# Reshaping a minibinder against a beetle acyl-CoA-binding protein

A tyrosine, able both to pack and to hydrogen-bond, sat among leucines and lysines at the binding site of the target, acyl-CoA-binding protein-like isoform X1 from *Nicrophorus vespilloides*. All structures and outcomes here were computed, not measured.

Target: MTTLEARFDAACSLAKTFVIRPPDSQLLEIYSLYKQATIGDVDKSGKMNDPIAKAKWEAWNKKKGMSKEDAKKKYVSIIEEMAKAQK

Starting 67-residue binder: SEELLAELERLLSQLNPDERREVFREALFEAIQADLANGGKDMSEDEVTMRYMRVVRRRIREKRRQQ

Computed backbone of the complex, before any changes:
Amino acid sequence: MTTLEARFDAACSLAKTFVIRPPDSQLLEIYSLYKQATIGDVDKSGKMNDPIAKAKWEAWNKKKGMSKEDAKKKYVSIIEEMAKAQK
Amino acid sequence: SEELLAELERLLSQLNPDERREVFREALFEAIQADLANGGKDMSEDEVTMRYMRVVRRRIREKRRQQ
Repeated sequence: MTTLEARFDAACSLAKTFVIRPPDSQLLEIYSLYKQATIGDVDKSGKMNDPIAKAKWEAWNKKKGMSKEDAKKKYVSIIEEMAKAQK
Repeated sequence: SEELLAELERLLSQLNPDERREVFREALFEAIQADLANGGKDMSEDEVTMRYMRVVRRRIREKRRQQ
């Protein structure tokens, strides 16, 4: 297991402990980075009619082309910053 | 489905714009929490809509009880 993978796993576990709802933009950023880091580029059609499903798809699609490695780094960074703010 | 989306719109029409924005935020938070807790496993669009409607229905009930 690489150091980045270890930090990513720790960040995923840490994210589960957050009790305060973040702003929508931060929430969508976390979601999109997680999906890009774990799956990669979105592989679904963007023909979503439900407004929640559309927001999620659009956020993930904006990460298209970002490597899984870069997505993991950015995810770790934002989660660690959020954890500092909650102390 | 078109049927679920039509029902969602009917429910949302009972809320003012501020109320719609708040239920959207609440529903978005719930959906993303569920996705992350499930290892990022995809939720179907119908499942997303059903969860959204539950949040909207709860808000409508609360609104009806207030005087």

The binder's second helix lay against target Leu27, Tyr31 and Ile52, the following loop met target Tyr34 and Lys35, and its third helix covered target Met48 to Ala53. Below, residues are the binder's unless marked as the target's.

## Step 1: Glutamate in place of Arg25, tryptophan in place of Gly40, lysine in place of Thr49

The predicted outcome was a loss of affinity. Trp40 reached target Tyr31, Tyr34 and Tyr75, but the binder shifted. Position 25 lost its salt bridge to target Asp24, which may have repelled the glutamate.

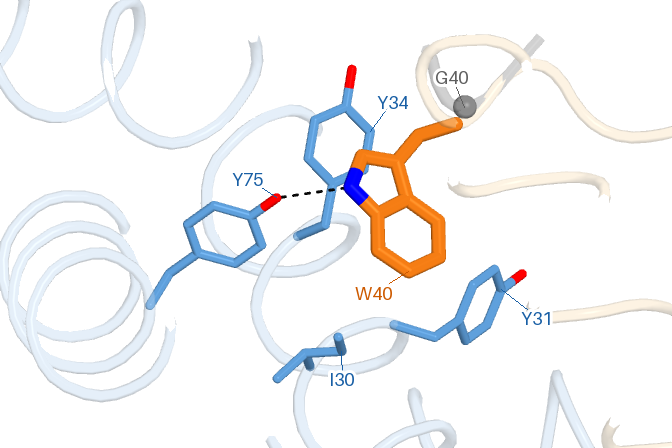
Tryptophan in place of Gly40 near target Tyr31, Tyr34 and Tyr75, with the old binder overlaid on the new pose (old gray, new orange, target blue). The close-ups each come from a single predicted structure, whose polar contacts are dashed; the text follows the consensus of the predictions, so the two can differ.

## Step 2: Aspartate in place of Glu26, valine in place of Phe29, lysine in place of Leu36

With these second-helix changes, the binder was predicted to bind far more loosely. Asp26 gained a salt bridge to target Arg21, but Val29 lost target Arg21 and Pro22, and Lys36 left target Tyr34. Reduced nonpolar packing probably outweighed the bridge.

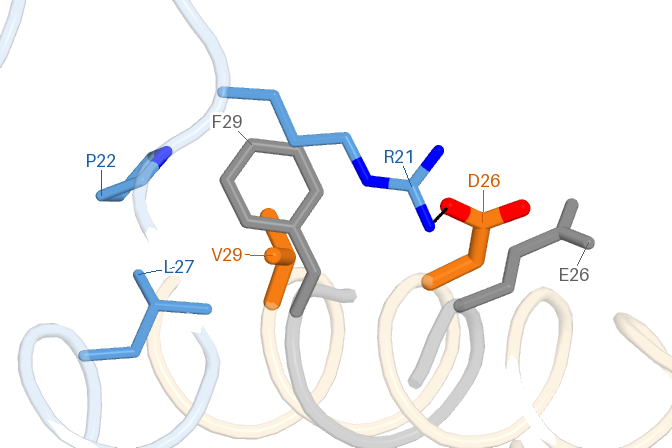
Valine in place of Phe29 and aspartate in place of Glu26, near target Arg21, Pro22 and Leu27.

## Step 3: Phenylalanine in place of Glu22 and Leu36, tyrosine in place of Ala31

The effect on modelled binding was a large reduction. Phe22 lost the salt bridge to target Arg21, Phe36 still met target Tyr34, and Tyr31 hydrogen-bonded to target Lys56. Asp35 left target Tyr31, perhaps because the rings crowded the interface.

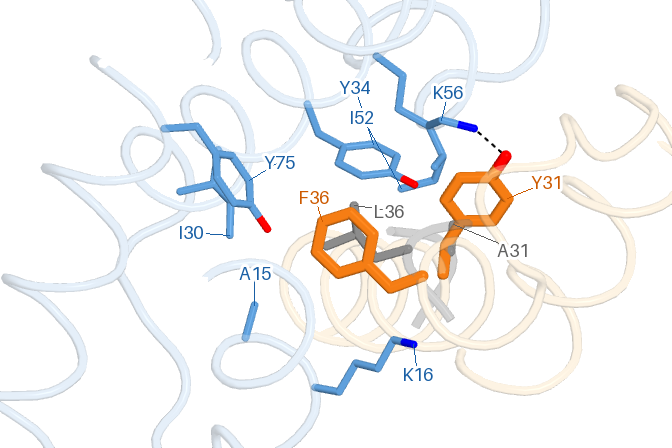
Phenylalanine in place of Leu36 and tyrosine in place of Ala31, near target Tyr34 and Lys56.

## Step 4: Tryptophan in place of Leu28, tyrosine in place of Asp42 and Glu45

Scoring suggested much poorer binding. The binder could not be placed reliably, leaving its new contacts unknown. Leu28 had nestled among target Asp24, Leu27, Leu28 and Ile52, where tryptophan may not have fitted.

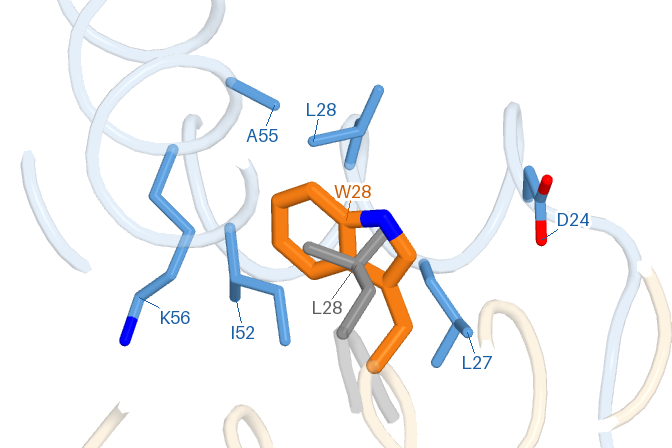
Tryptophan in place of Leu28, with target Leu27, Leu28 and Ile52.

## Step 5: Serine in place of Ala27, leucine in place of Asp42, valine in place of Thr49

The prediction was a large loss of affinity. Polar Ser27 faced target Ile52, while Leu42 and Val49 replaced polar bonds to target Lys35 and Asp50 with simple packing. Mismatched polarity was a plausible cause.

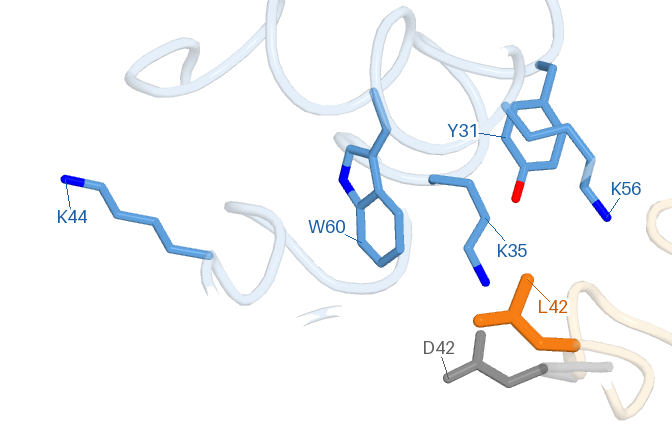
Leucine in place of Asp42, near target Lys35 and Lys44.

## Step 6: Tyrosine in place of Phe29, arginine in place of Ile32, aspartate in place of Glu45

This variant was expected to bind much more loosely. Tyr29 kept the old ring's contacts, but Arg32 abandoned target Leu27, Leu28, Tyr31 and Lys56 for target Ala15 and Ile30. Asp45, apparently too short, lost the hydrogen bonds to the target's Asn49 and Asp50 backbone.

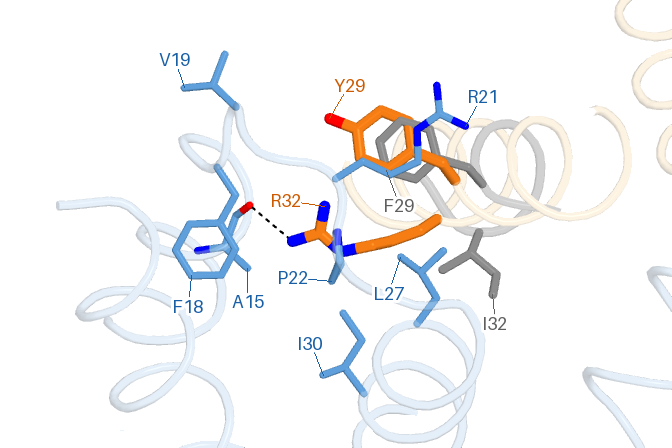
Tyrosine in place of Phe29 and arginine in place of Ile32, near target Ala15, Arg21 and Ile30.

## Step 7: Tyrosine in place of Glu22, glutamate in place of Phe29, leucine in place of Tyr52

Against the best design so far, predicted binding was reduced. Tyr22 gave up the salt bridge to target Arg21, Glu29 lost target Pro22, and Leu52 lost target Ile52. Removing two interface rings probably thinned the packing.

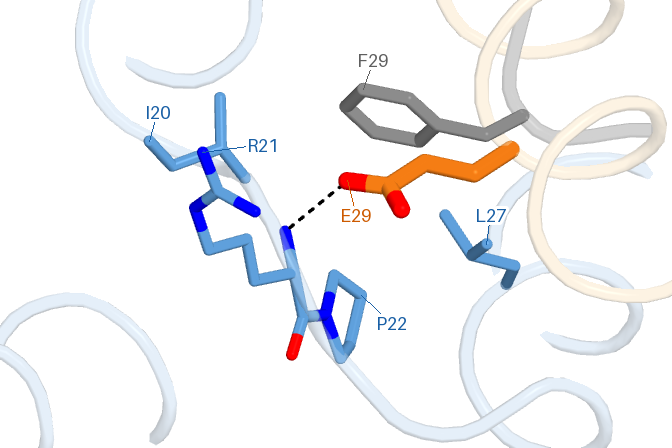
Glutamate in place of Phe29, near target Arg21, Pro22 and Leu27.

## Step 8: Tyrosine in place of Leu5 and Gly40, methionine in place of Ile32

The calculation suggested far poorer binding. Tyr5 and Met32 kept their predecessors' partners. Tyr40 packed against target Tyr31 and Tyr34 but lost the backbone hydrogen bond to target Lys35, hinting that the loop needed glycine's flexibility.

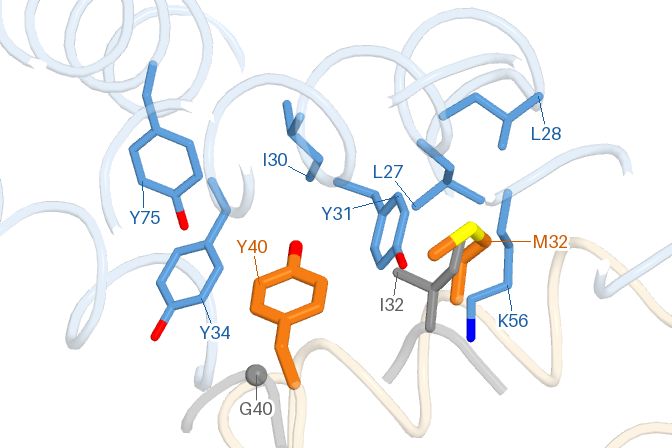
Methionine in place of Ile32 and tyrosine in place of Gly40, near target Leu27, Tyr31 and Tyr34.

## Step 9: Tryptophan in place of Phe29

The predicted outcome was a gain of affinity. From the second helix, the larger ring retained target Arg21, Pro22 and Leu27 and added target Phe18, Val19 and Ile20. Broader coverage of that loop likely explained the gain. This variant replaced the starting binder as the best design so far.

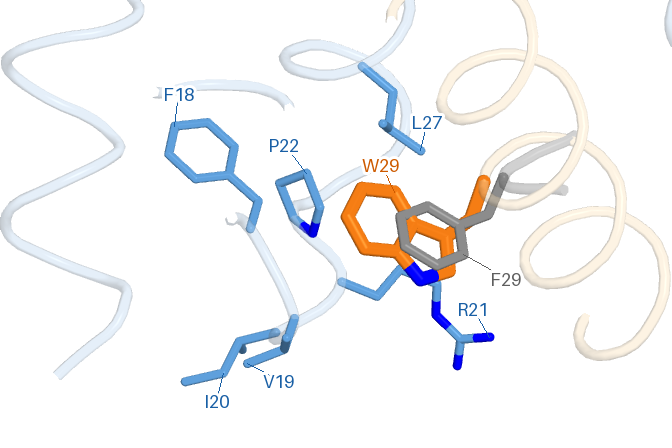
Tryptophan in place of Phe29, beside target Phe18 through Pro22 and Leu27.

## Step 10: Glutamate in place of Asp35, arginine in place of Met50, threonine in place of Val56

With these changes, the binder was predicted to bind about as before. Glu35 added bonds to target Tyr31 and Lys35, perhaps offset by packing lost elsewhere against target Leu28 and Ile52. Positions 50 and 56 made no lasting contact. Nothing was kept.

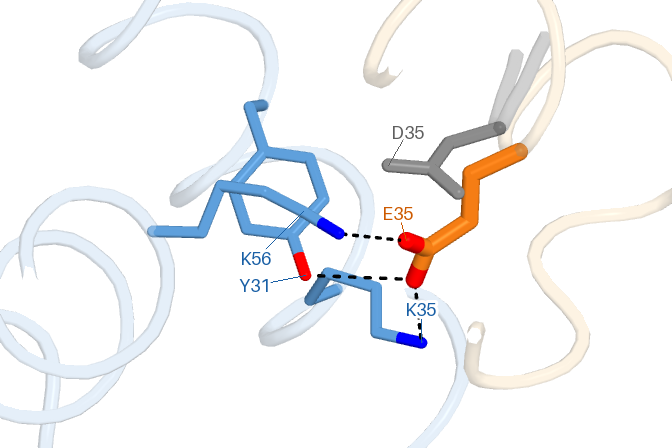
Glutamate in place of Asp35, near target Tyr31, Lys35 and Lys56.

## Step 11: Glutamate in place of Leu5, arginine in place of Glu22, threonine in place of Ile32

The computed effect on binding was a steep reduction. Glu5 hydrogen-bonded to target Asn49 but left target Asp50, and Arg22 lost target Arg21. Thr32 offered target Leu27 and Tyr31 less nonpolar surface, a possible cost, while Trp29 slipped off target Ile20.

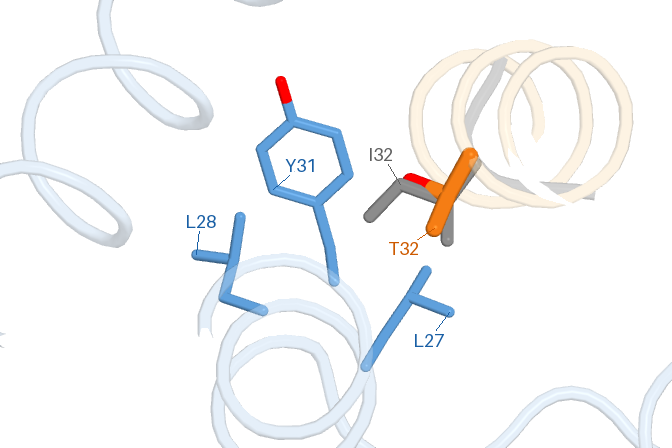
Threonine in place of Ile32, near target Leu27, Leu28 and Tyr31.

## Step 12: Glycine in place of Asp42

Scoring suggested essentially unchanged binding. The loop lost its salt bridges to target Lys35 and Lys44, implying that they contributed little, as is common where water competes for charges. Asp42 was retained.

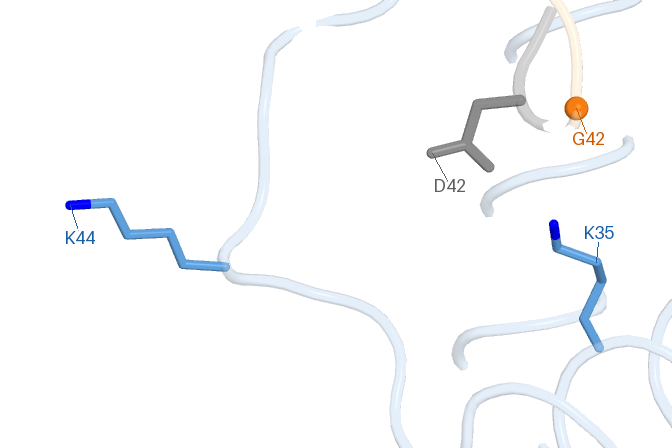
Glycine in place of Asp42, near target Lys35 and Lys44.

## Step 13: Methionine in place of Ala31 and Ile32, proline in place of Gly40

A large loss of affinity was predicted. Met31 packed against target Ile52, but Ala27 and Leu28 lost it, and Met32 left target Leu28 and Tyr31. Pro40, rigid and lacking an amide hydrogen, lost the backbone hydrogen bonds to target Tyr34 and Lys35.

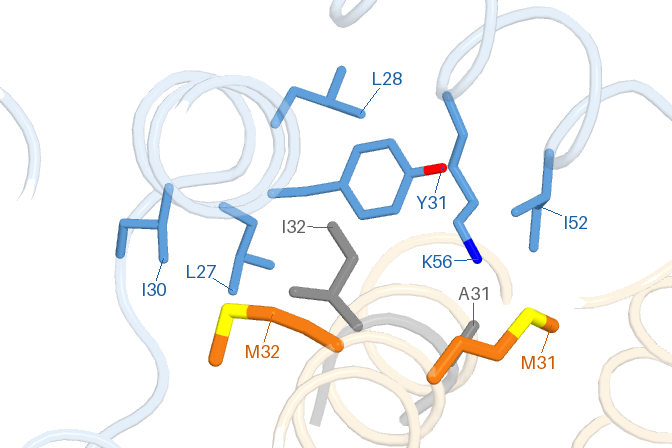
Methionine in place of Ile32 and Ala31, near target Leu27, Tyr31 and Ile52.

## Step 14: Glutamate in place of Gln14, serine in place of Arg25, isoleucine in place of Val48

So altered, the binder was predicted to bind more tightly. Ser25 exchanged the salt bridge to target Asp24 for a hydrogen bond, and Glu14 had no steady target partner. In the third helix, Ile48 may have filled the space against target Ile52 and Ala53 better, though no change was tested alone. All three were carried forward.

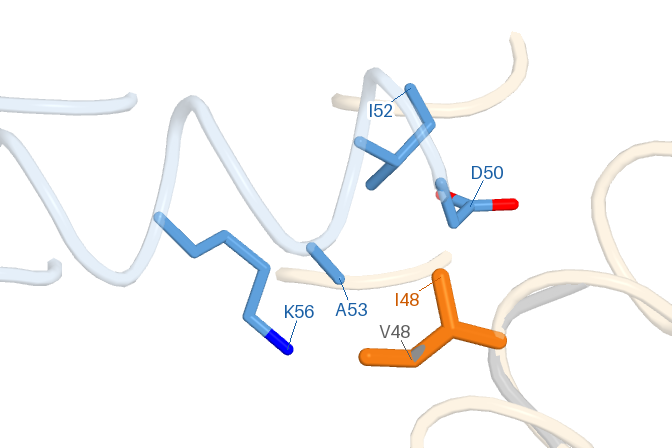
Isoleucine in place of Val48, near target Ile52 and Ala53.

## Step 15: Methionine in place of Tyr52

Judged against the best design so far, modelled binding was reduced. Met52 kept target Ile52 but lost target Pro51, while Ala27 and Leu28 came away from target Ile52. The ring probably supplied a flat face for the proline and steadied neighbouring packing.

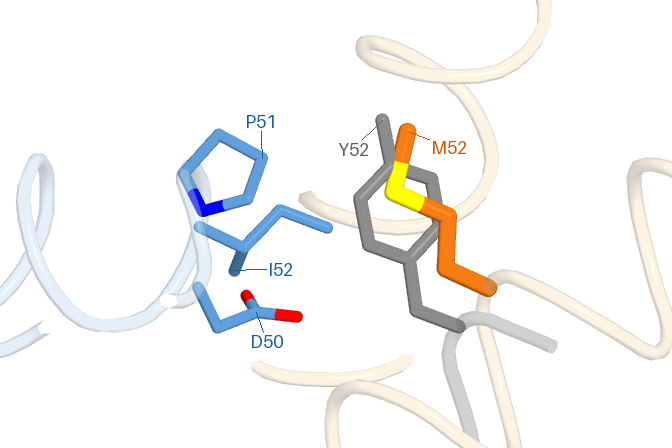
Methionine in place of Tyr52, near target Pro51 and Ile52.

## Step 16: Glutamine in place of Glu22 and Glu45, valine in place of Glu26

The calculation suggested much the same binding. Gln22 lost the salt bridge to target Arg21, which position 26 still only grazed. Gln45 preserved the hydrogen bonds to the target backbone and added one to target Lys47, so reach seemed more important than charge. These changes were set aside.

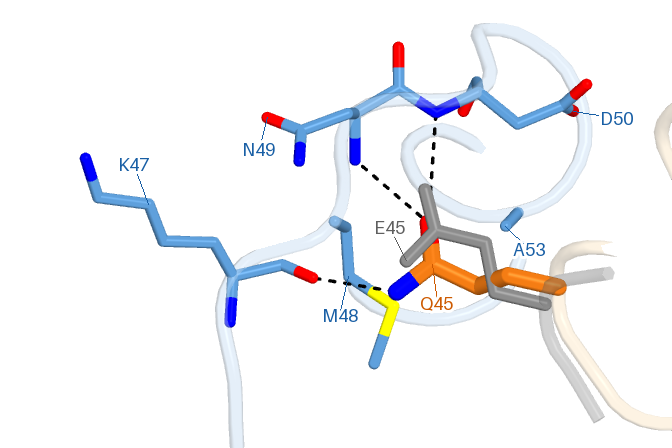
Glutamine in place of Glu45, beside target Lys47 through Asp50.

## The resulting design

The best design came from step 14, combining Glu14, Ser25, Trp29 and Ile48. It was predicted to bind far better than the start, with a confidently modelled interface.

Final binder: SEELLAELERLLSELNPDERREVFSEALWEAIQADLANGGKDMSEDEITMRYMRVVRRRIREKRRQQ

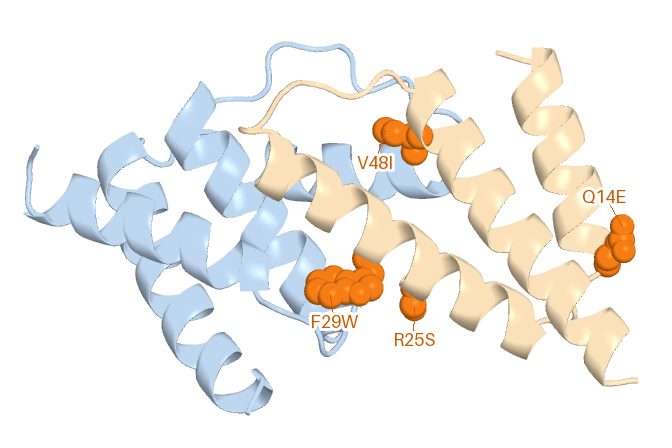
The final complex, with target pale blue, binder pale orange and changed side chains as orange spheres.

The predictions favored a nonpolar second-helix face: tryptophan at 29 against the target's Val19 to Pro22 loop, with Leu28, Ile32 and Leu36 along target Leu27, Tyr31 and Tyr34. Around target Pro51 to Ala53, they favored aromatic Tyr52 and a branched nonpolar residue at 48. Position 45 seemed to need a polar side chain long enough to reach the target backbone, whereas salt bridges from 22, 25 and 42 appeared dispensable.

The predictions argued against removing the rings at 29 or 52 and against replacing Ile32 or the loop's Gly40, although those last two were only ever changed alongside other residues.